Designing a minibinder for an FtsJ-domain protein

The target is the ribosomal RNA methyltransferase FtsJ domain-containing protein from Verrucomicrobiota.

Target sequence: MRYIHGAVGSAYVPKLLGLYERELNQYIEQACALHFPLIVDIGAAEGYYAVGLARRNPHGRVIAFEMEERGRAALKQMAQLNEVTQRVDVRGKCELEDLQCALTGADRSLVVCDVEGYEEDLLEPKAIPALARAHLLVEMHDFIRPGITEVITKRFTATHHIQRIWQEPRNRSDMPYRTLGTTLLPGRYLDWAVSEWRPVRMSWLWIEPHDSNGAST

Starting binder: GFEERLEKVKENFQKKYRELAKDFRDYLKKNGPKDKKKIYEYQKAFRSLYTDALEEVEEEAEEEAEEEEQ

Predicted starting complex, target first:
């Protein structure tokens, strides 16, 4: 994946799917193996997930919502650089109607969502019935919006299986600097450092519909 | 040096993050989540905080790379 430099909300170092937020790698691989015809990335920023997943799913479509103009511009450049422009539909702010409309076009979809606490206002199956058949990967922001994980969990537990993924501590052996020295990868090191600057332990929810794979015994 | 400058950027980010998070929590406690425009303003503020920190880190990294080339 080719990565633009200096994009809004992005690290200096090229982000490759699988290097950033590595706790999610097994779930990203599971999602790619499901061959979703539609992926919706809400809070897409420069397109780490939107473009990375578009490359991994050559027969799927990605709709990417990003509220900031600089982010949308960077996302379009990222899609062009990675030759997925025709499969990544860049849109602005995502409201309830926008998400329902985006999801209605497919019988299977993945929603990736990171919107700084707006998940509580957006991810509501009663208002967006199409969410009942979606897979979701959602970053949880309990520190800034207390109780949000419980709220989201309660909304989906009747129709979905839910797994919570906790951020794991980073240590110096997790940093790439020891093999190539600092001159090769200062930006990659800095991306790791910024992602570990959150003053709280972060988590994500992996949310799967009960019917996502026929019954096994 | 470079590590000291990054540590200062990190400390400033963490301070601002905690302050904004407390402000938002206090707002929700007093007013609830009904005013979607206000919730949107907080979302935008958190997004800007991350973006500002990343830009500062990128500026420091570019300066360090230029110094290493000389």
């Amino acid at each position: 994946m080719r990565y633009i430099h200096g994009a809004v909300g992005s690290a200096y170092v090229p982000k490759l799917l699988g290097l950033y937020e590595r706790e999610l790698n097994q779930y990203i691989e599971q999602a790619c193996a499901l061959h979703f015809p539609l992926i919706v990335d809400i809070g897409a920023a420069e397109g780490y997930y939107a473009v990375g997943l578009a490359r991994r799913n050559p027969h799927g479509r990605v709709i990417a919502f990003e509220m900031e103009e600089r982010g949308r511009a960077a996302l379009k450049q990222m899609a062009q650089l990675n030759e997925v422009t025709q499969r990544v539909d860049v849109r602005g702010k995502c409201e309830l109607e926008d998400l329902q409309c985006a999801l209605t076009g497919a019988d299977r979809s993945l929603v990736v969502c990171d919107v700084e606490g707006y998940e509580e206002d957006l991810l509501e199956p009663k208002a967006i019935p199409a969410l009942a058949r979606a897979h979701l990967l959602v970053e949880m922001h309990d520190f800034i919006r207390p109780g949000i994980t419980e709220v989201i969990t309660k909304r989906f537990t009747a129709t979905h299986h839910i797994q919570r993924i906790w951020q794991e501590p980073r240590n110096r052996s997790d940093m790439p600097y020891r093999t190539l020295g600092t001159t090769l990868l200062p930006g990659r090191y800095l991306d790791w450092a910024v992602s570990e600057w959150r003053p709280v332990r972060m988590s994500w929810l992996w949310i799967e519909p009960h019917d996502s794979n026929g019954a096994s015994t | 040096g470079f590590e000291e400058r990054l540590e200062k950027v990190k400390e400033n980010f963490q301070k601002k993050y905690r302050e904004l998070a407390k402000d938002f929590r206090d707002y929700l406690k007093k007013n609830g989540p009904k005013d979607k425009k206000k919730i949107y303003e907080y979302q935008k503020a958190f997004r800007s905080l991350y973006t500002d920190a990343l830009e500062e880190v990128e500026e420091e990294a570019e300066e360090e790379a230029e110094e290493e080339e000389q």

All structures and outcomes here are unverified predictions from a structural model, not measurements.

What do the replacements Arg25Ile and Thr51Lys do to the starting binder? Result: predicted binding is much weaker, and the candidate cannot be placed reliably. Arg25, in the binder's first helix, hydrogen-bonds to the backbone of target Phe143, which an isoleucine side chain cannot do. Lys51, in the second helix, may also be repelled by target Arg70.

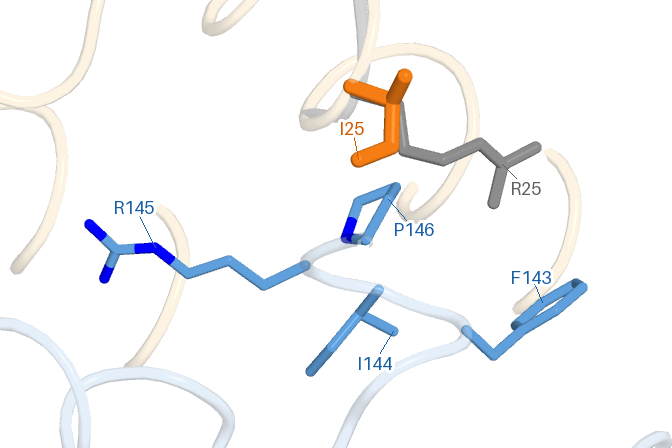
Arg25Ile overlaid on the earlier pose near target Phe143 and Pro146, with the old side chain gray, the new one orange and target residues blue. The close-ups each come from a single predicted structure, whose polar contacts are dashed; the discussion ignores those that don't recur across predictions.

How do Phe13Tyr and Tyr40Leu fare? Result: the pair is expected to help, and this becomes the best design so far. Tyr13 keeps the contact with target Trp197. Leu40 stays against target Met67 but trades Lys93 for Glu95 and Tyr118, so a compact hydrophobic side chain may fit better there. Neither replacement can be credited alone.

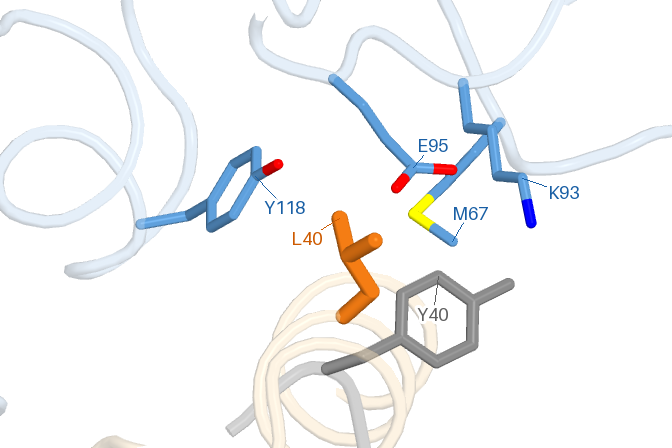
Tyr40Leu among target Met67, Lys93, Glu95 and Tyr118.

What about Tyr13His with Glu58Asp? Result: predicted binding is about the same, so neither is kept. Histidine still offers target Trp197 an aromatic ring. Asp58 reaches target Gly6 and hydrogen-bonds to the backbone of Ala7, but binder Gln43 and Arg47 lose hydrogen bonds elsewhere.

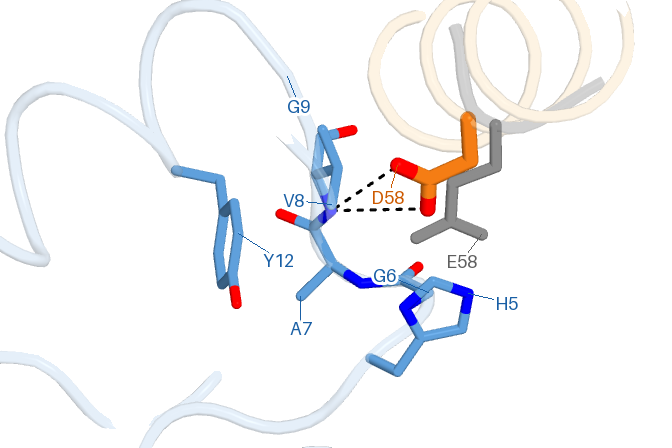
Glu58Asp near target Gly6 and Ala7.

What follows from Gln14Leu and Ala21Asp? Result: this is expected to be a much weaker binder, with no dependable placement. Gln14 lies against target Pro199, and Ala21 against Phe143 and Ile144. Pushing a charge into that hydrophobic contact is a plausible cause.

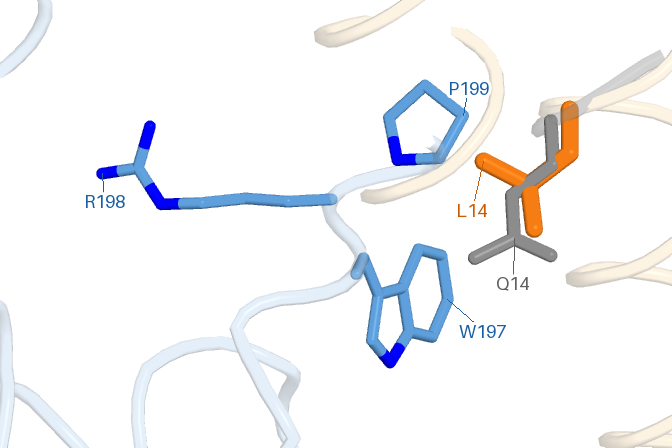
Gln14Leu overlaid on the earlier pose near target Trp197 and Pro199.

How does the binder take Leu6Tyr and Glu7Trp? Result: little change in binding is predicted, and both are dropped. Tyr6 keeps target Trp192 and swaps Tyr189 for a hydrogen bond to Trp197, while Trp7 also meets Trp192. The extra aromatic contact brings no evident benefit.

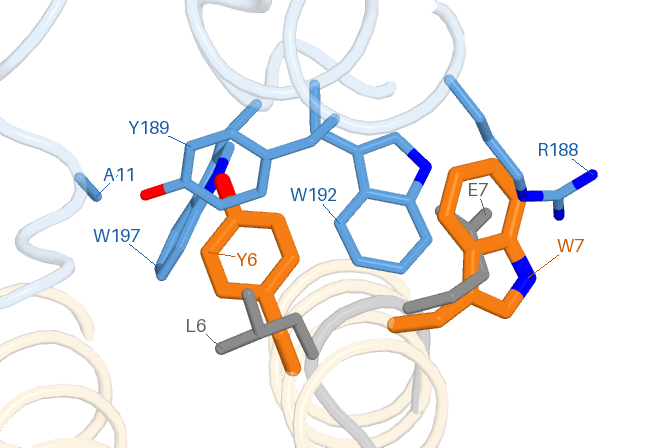
Leu6Tyr and Glu7Trp around target Tyr189, Trp192 and Trp197.

And Leu6Glu with Ser48Lys? Result: predicted binding is weaker, so the candidate is set aside. Glu6 gives up leucine's contacts with target Tyr189 and Trp192, and Lys48 puts a positive charge close to target Arg70. Either could be responsible.

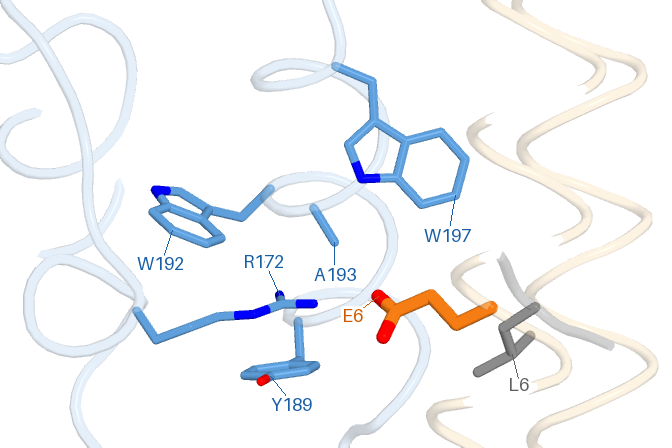
Leu6Glu near target Tyr189, Trp192 and Trp197.

What happens with Ala21Arg and Ile39Met? Result: they are expected to hurt badly and are discarded. Arg21 hydrogen-bonds to the backbone of target Phe143 but loses Ile144, while Met39 keeps target Tyr118 but loses Asp121. The binder shifts, perhaps because arginine needs more room than alanine's site offers.

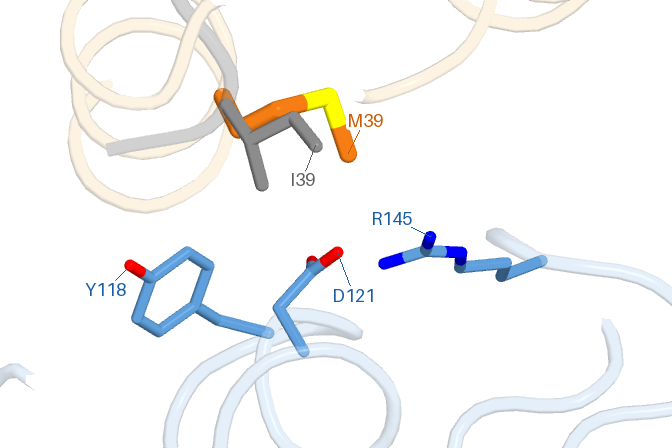
Ile39Met beside target Tyr118 and Asp121.

Where do Lys10Met and Tyr13Leu lead? Result: to much weaker predicted binding and an uncertain position on the target. Both original residues rest against target Trp197, and Lys10 also hydrogen-bonds to Ser195. Methionine cannot replicate that bond, and leucine lacks the ring shared by phenylalanine, tyrosine and histidine, which may matter.

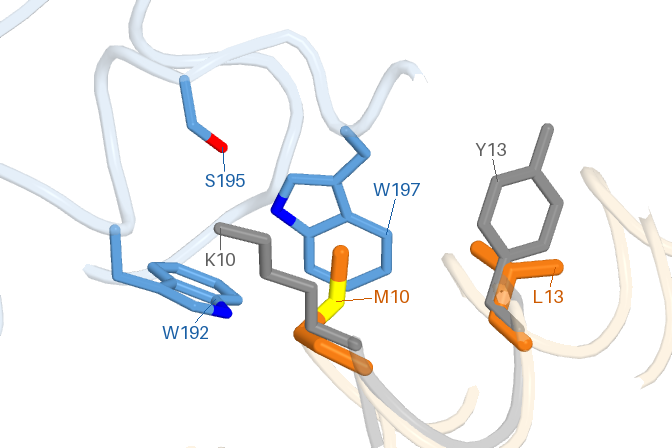
Lys10Met and Tyr13Leu overlaid on the earlier pose near target Trp192, Ser195 and Trp197.

What is the effect of Lys44Gln and Thr51Leu? Result: binding is expected to stay roughly level, and neither is adopted. Gln44 remains against target Met67 and hydrogen-bonds to Glu68, while Leu51 touches Glu68 as well as Arg70. Both sites seem to accept uncharged alternatives.

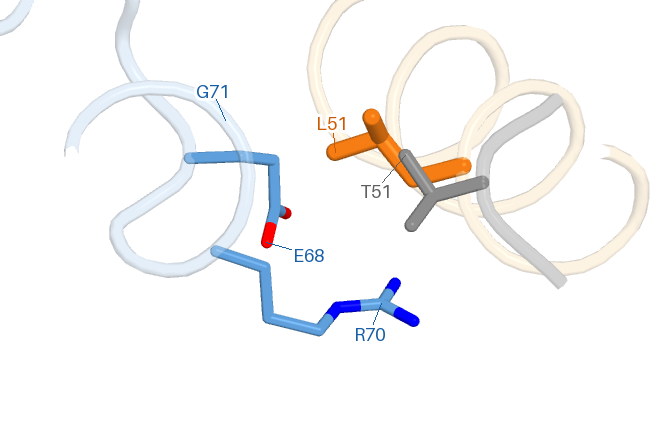
Thr51Leu next to target Glu68 and Arg70.

How about Phe2Leu with Arg25Gln? Result: predicted binding hardly moves, so the best design so far stands. Leu2 loses contact with target Tyr189. Gln25 preserves the hydrogen bond to the backbone of target Phe143 and adds another to Ile144, suggesting that donating a hydrogen bond matters more here than positive charge.

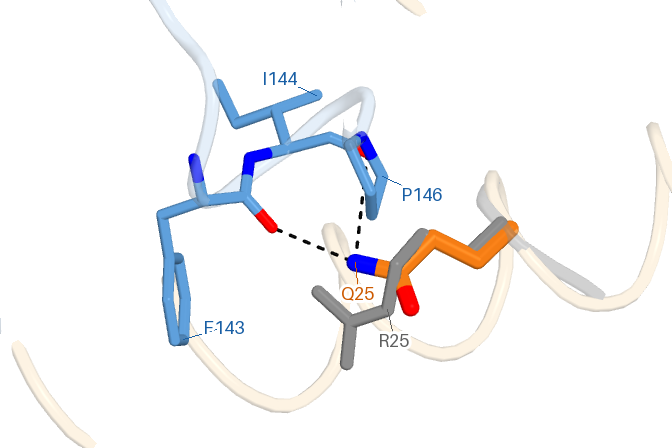
Arg25Gln beside target Phe143, Ile144 and Pro146.

What comes of Leu6Phe and Leu40Met? Result: the candidate is expected to be a weaker binder and is dropped. Phe6 still touches target Tyr189 and Trp192 but loses a backbone hydrogen bond. Met40 keeps target Tyr118 while exchanging Met67 and Glu95 for Lys93, so shape may count alongside hydrophobicity.

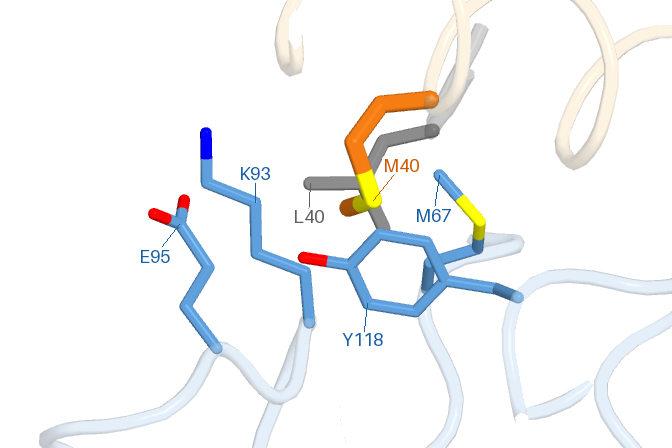
Leu40Met among target Met67, Lys93, Glu95 and Tyr118.

What if the binder carries Tyr17Phe and Leu40Asp? Result: predicted binding is far weaker, and no trustworthy complex emerges. Phe17 removes only a hydroxyl from the ring facing target Phe143, Ile144 and Pro199. Asp40 is the likelier cause, putting a negative charge by target Met67, Tyr118 and the acidic Glu95.

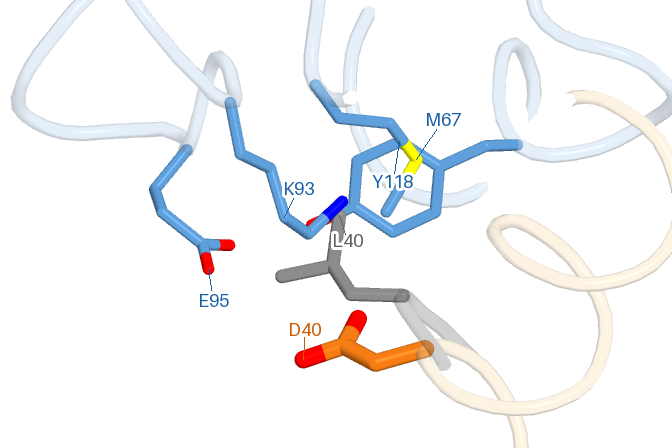
Leu40Asp with target Met67, Glu95 and Tyr118.

How do Ile39Trp and Glu58Asn compare with the best design so far? Result: they are expected to hurt considerably. Trp39 leaves target Asp121 for Gly117 and Arg145, and Asn58 finds no lasting partner. The binder moves, with its Tyr17 and Ala21 losing target Ile144, possibly displaced by tryptophan's bulk.

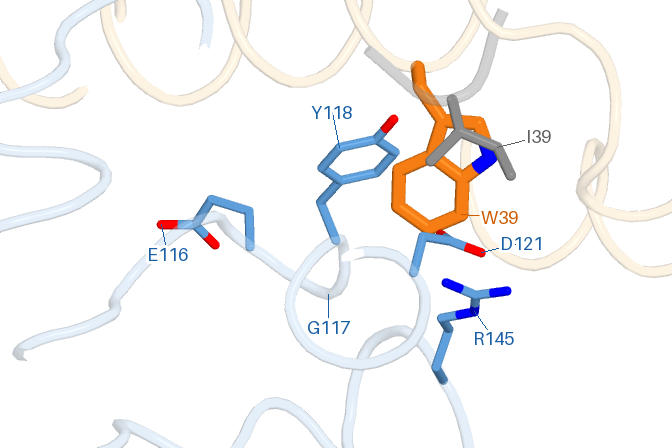
Ile39Trp near target Gly117, Tyr118, Asp121 and Arg145.

What do Arg25Val and Arg47Tyr bring? Result: much weaker predicted binding, with the binder's placement unresolved. Arg47 forms salt bridges with target Glu66 and Glu116 and hydrogen-bonds to the backbones of Gly43 and Asp114. Tyrosine cannot supply that charge, and Val25 cannot donate to target Phe143, so both probably contribute.

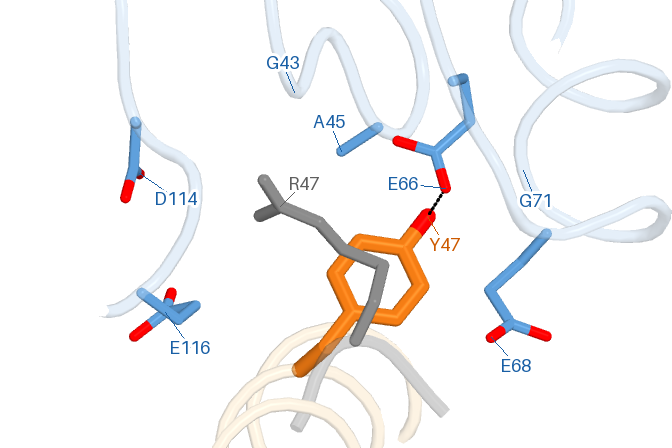
Arg47Tyr among target Gly43, Glu66, Asp114 and Glu116.

What about Lys44Leu and Leu54Lys? Result: this is expected to be a stronger binder, and it becomes the best design so far. Leu44 retains target Met67 and Glu68. Lys54 leaves target Ala11 and Tyr12 to form a salt bridge with Glu46 and lie against Val194, which binder Tyr50 now reaches too. The charge pairing may explain the gain, though it is not tested alone.

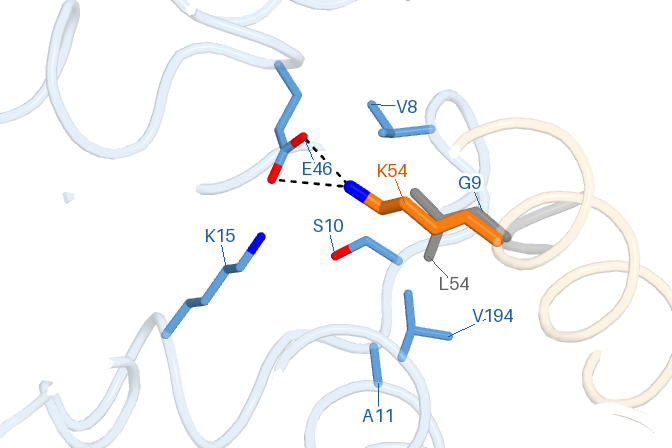
Leu54Lys near target Ala11, Glu46 and Val194.

How does that design respond to Arg25Glu and Ile39His? Result: predicted binding falls sharply, and both are rejected. His39 hydrogen-bonds to target Asp121, but Glu25 loses its hold on Phe143, Ile144 and Pro146. A carboxylate cannot donate a hydrogen bond, which may explain why it differs from glutamine.

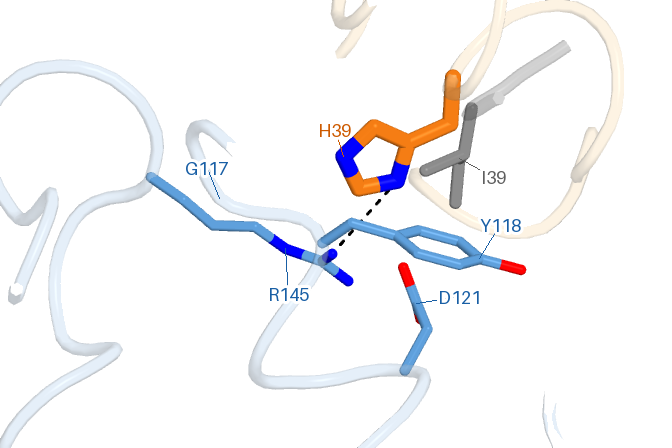
Arg25Glu's companion replacement, Ile39His, beside target Tyr118 and Asp121.

What changes with Phe24Tyr and Ala61Ile? Result: the pair is expected to hurt, so it is not kept. Tyr24 hydrogen-bonds to target Arg145, and Ile61 touches target Tyr189 instead of Leu190. Meanwhile binder Ala21 loses target Ile144, and binder Lys36 loses its salt bridge to Asp121, which may outweigh the new bond.

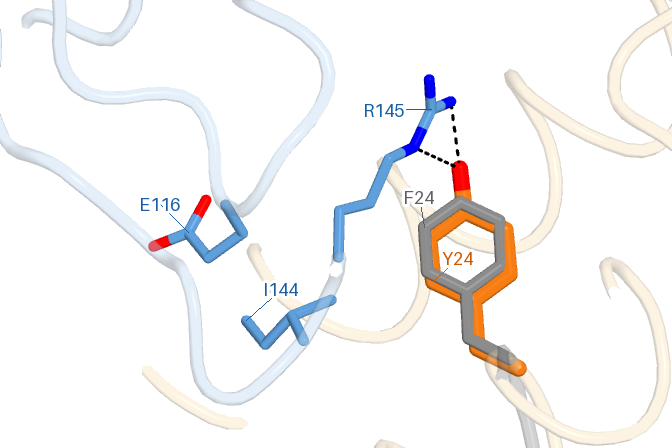
Phe24Tyr near target Glu116, Ile144 and Arg145.

And Phe24Tyr with Leu44Arg? Result: predicted binding is much weaker, and the candidate is dropped. Tyr24 lies against target Ile144 and Arg145, while Arg44 keeps Met67 but loses Glu68. Binder Ala21 and Lys36 again lose contacts, hinting that Tyr24 disturbs the fit. Arg44 may add to the cost, though charge alone is a poor explanation because lysine was tolerated there.

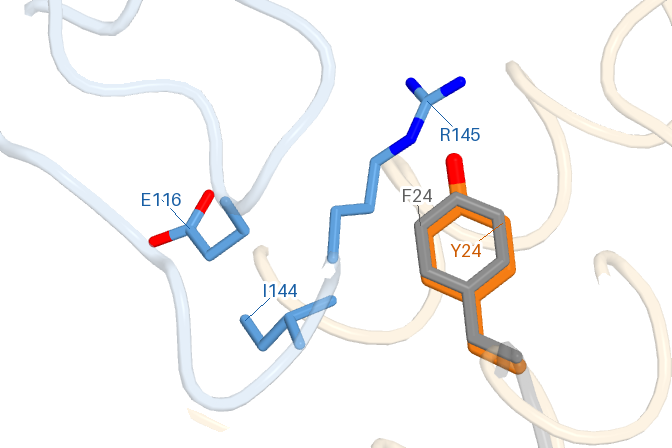
Phe24Tyr with target Ile144 and Arg145.

The best design overall carries Phe13Tyr, Tyr40Leu, Lys44Leu and Leu54Lys. Its predicted binding is much stronger than the starting binder's, and its interface is modelled with confidence.

Final binder: GFEERLEKVKENYQKKYRELAKDFRDYLKKNGPKDKKKILEYQLAFRSLYTDAKEEVEEEAEEEAEEEEQ

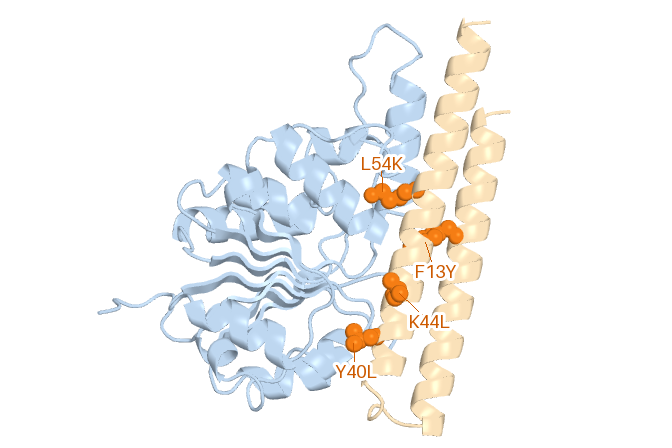
The final complex, with the target pale blue, the binder pale orange and side chains that differ from the start as orange spheres.

Because replacements came in pairs, preferences at single positions are inferences. On the binder's first helix, the predictions favor Lys10 and an aromatic residue at 13 against target Trp197. Around target Phe143 and Ile144 they favor Tyr17, a small Ala21, Phe24 and a hydrogen-bond donor such as arginine or glutamine at 25.

On the second helix, they favor Ile39 and leucines at 40 and 44, beside target Asp121, Tyr118 and Met67. They also favor matched charges: binder Lys36 with target Asp121, Arg47 with Glu66 and Glu116, Lys54 with Glu46, and Asp52 and Glu55 with Arg70. The predictions argue against acidic residues at binder positions 21, 25 and 40, purely hydrophobic ones at 25, extra bulk at 21 or 39, losing Arg47, and placing lysine near target Arg70.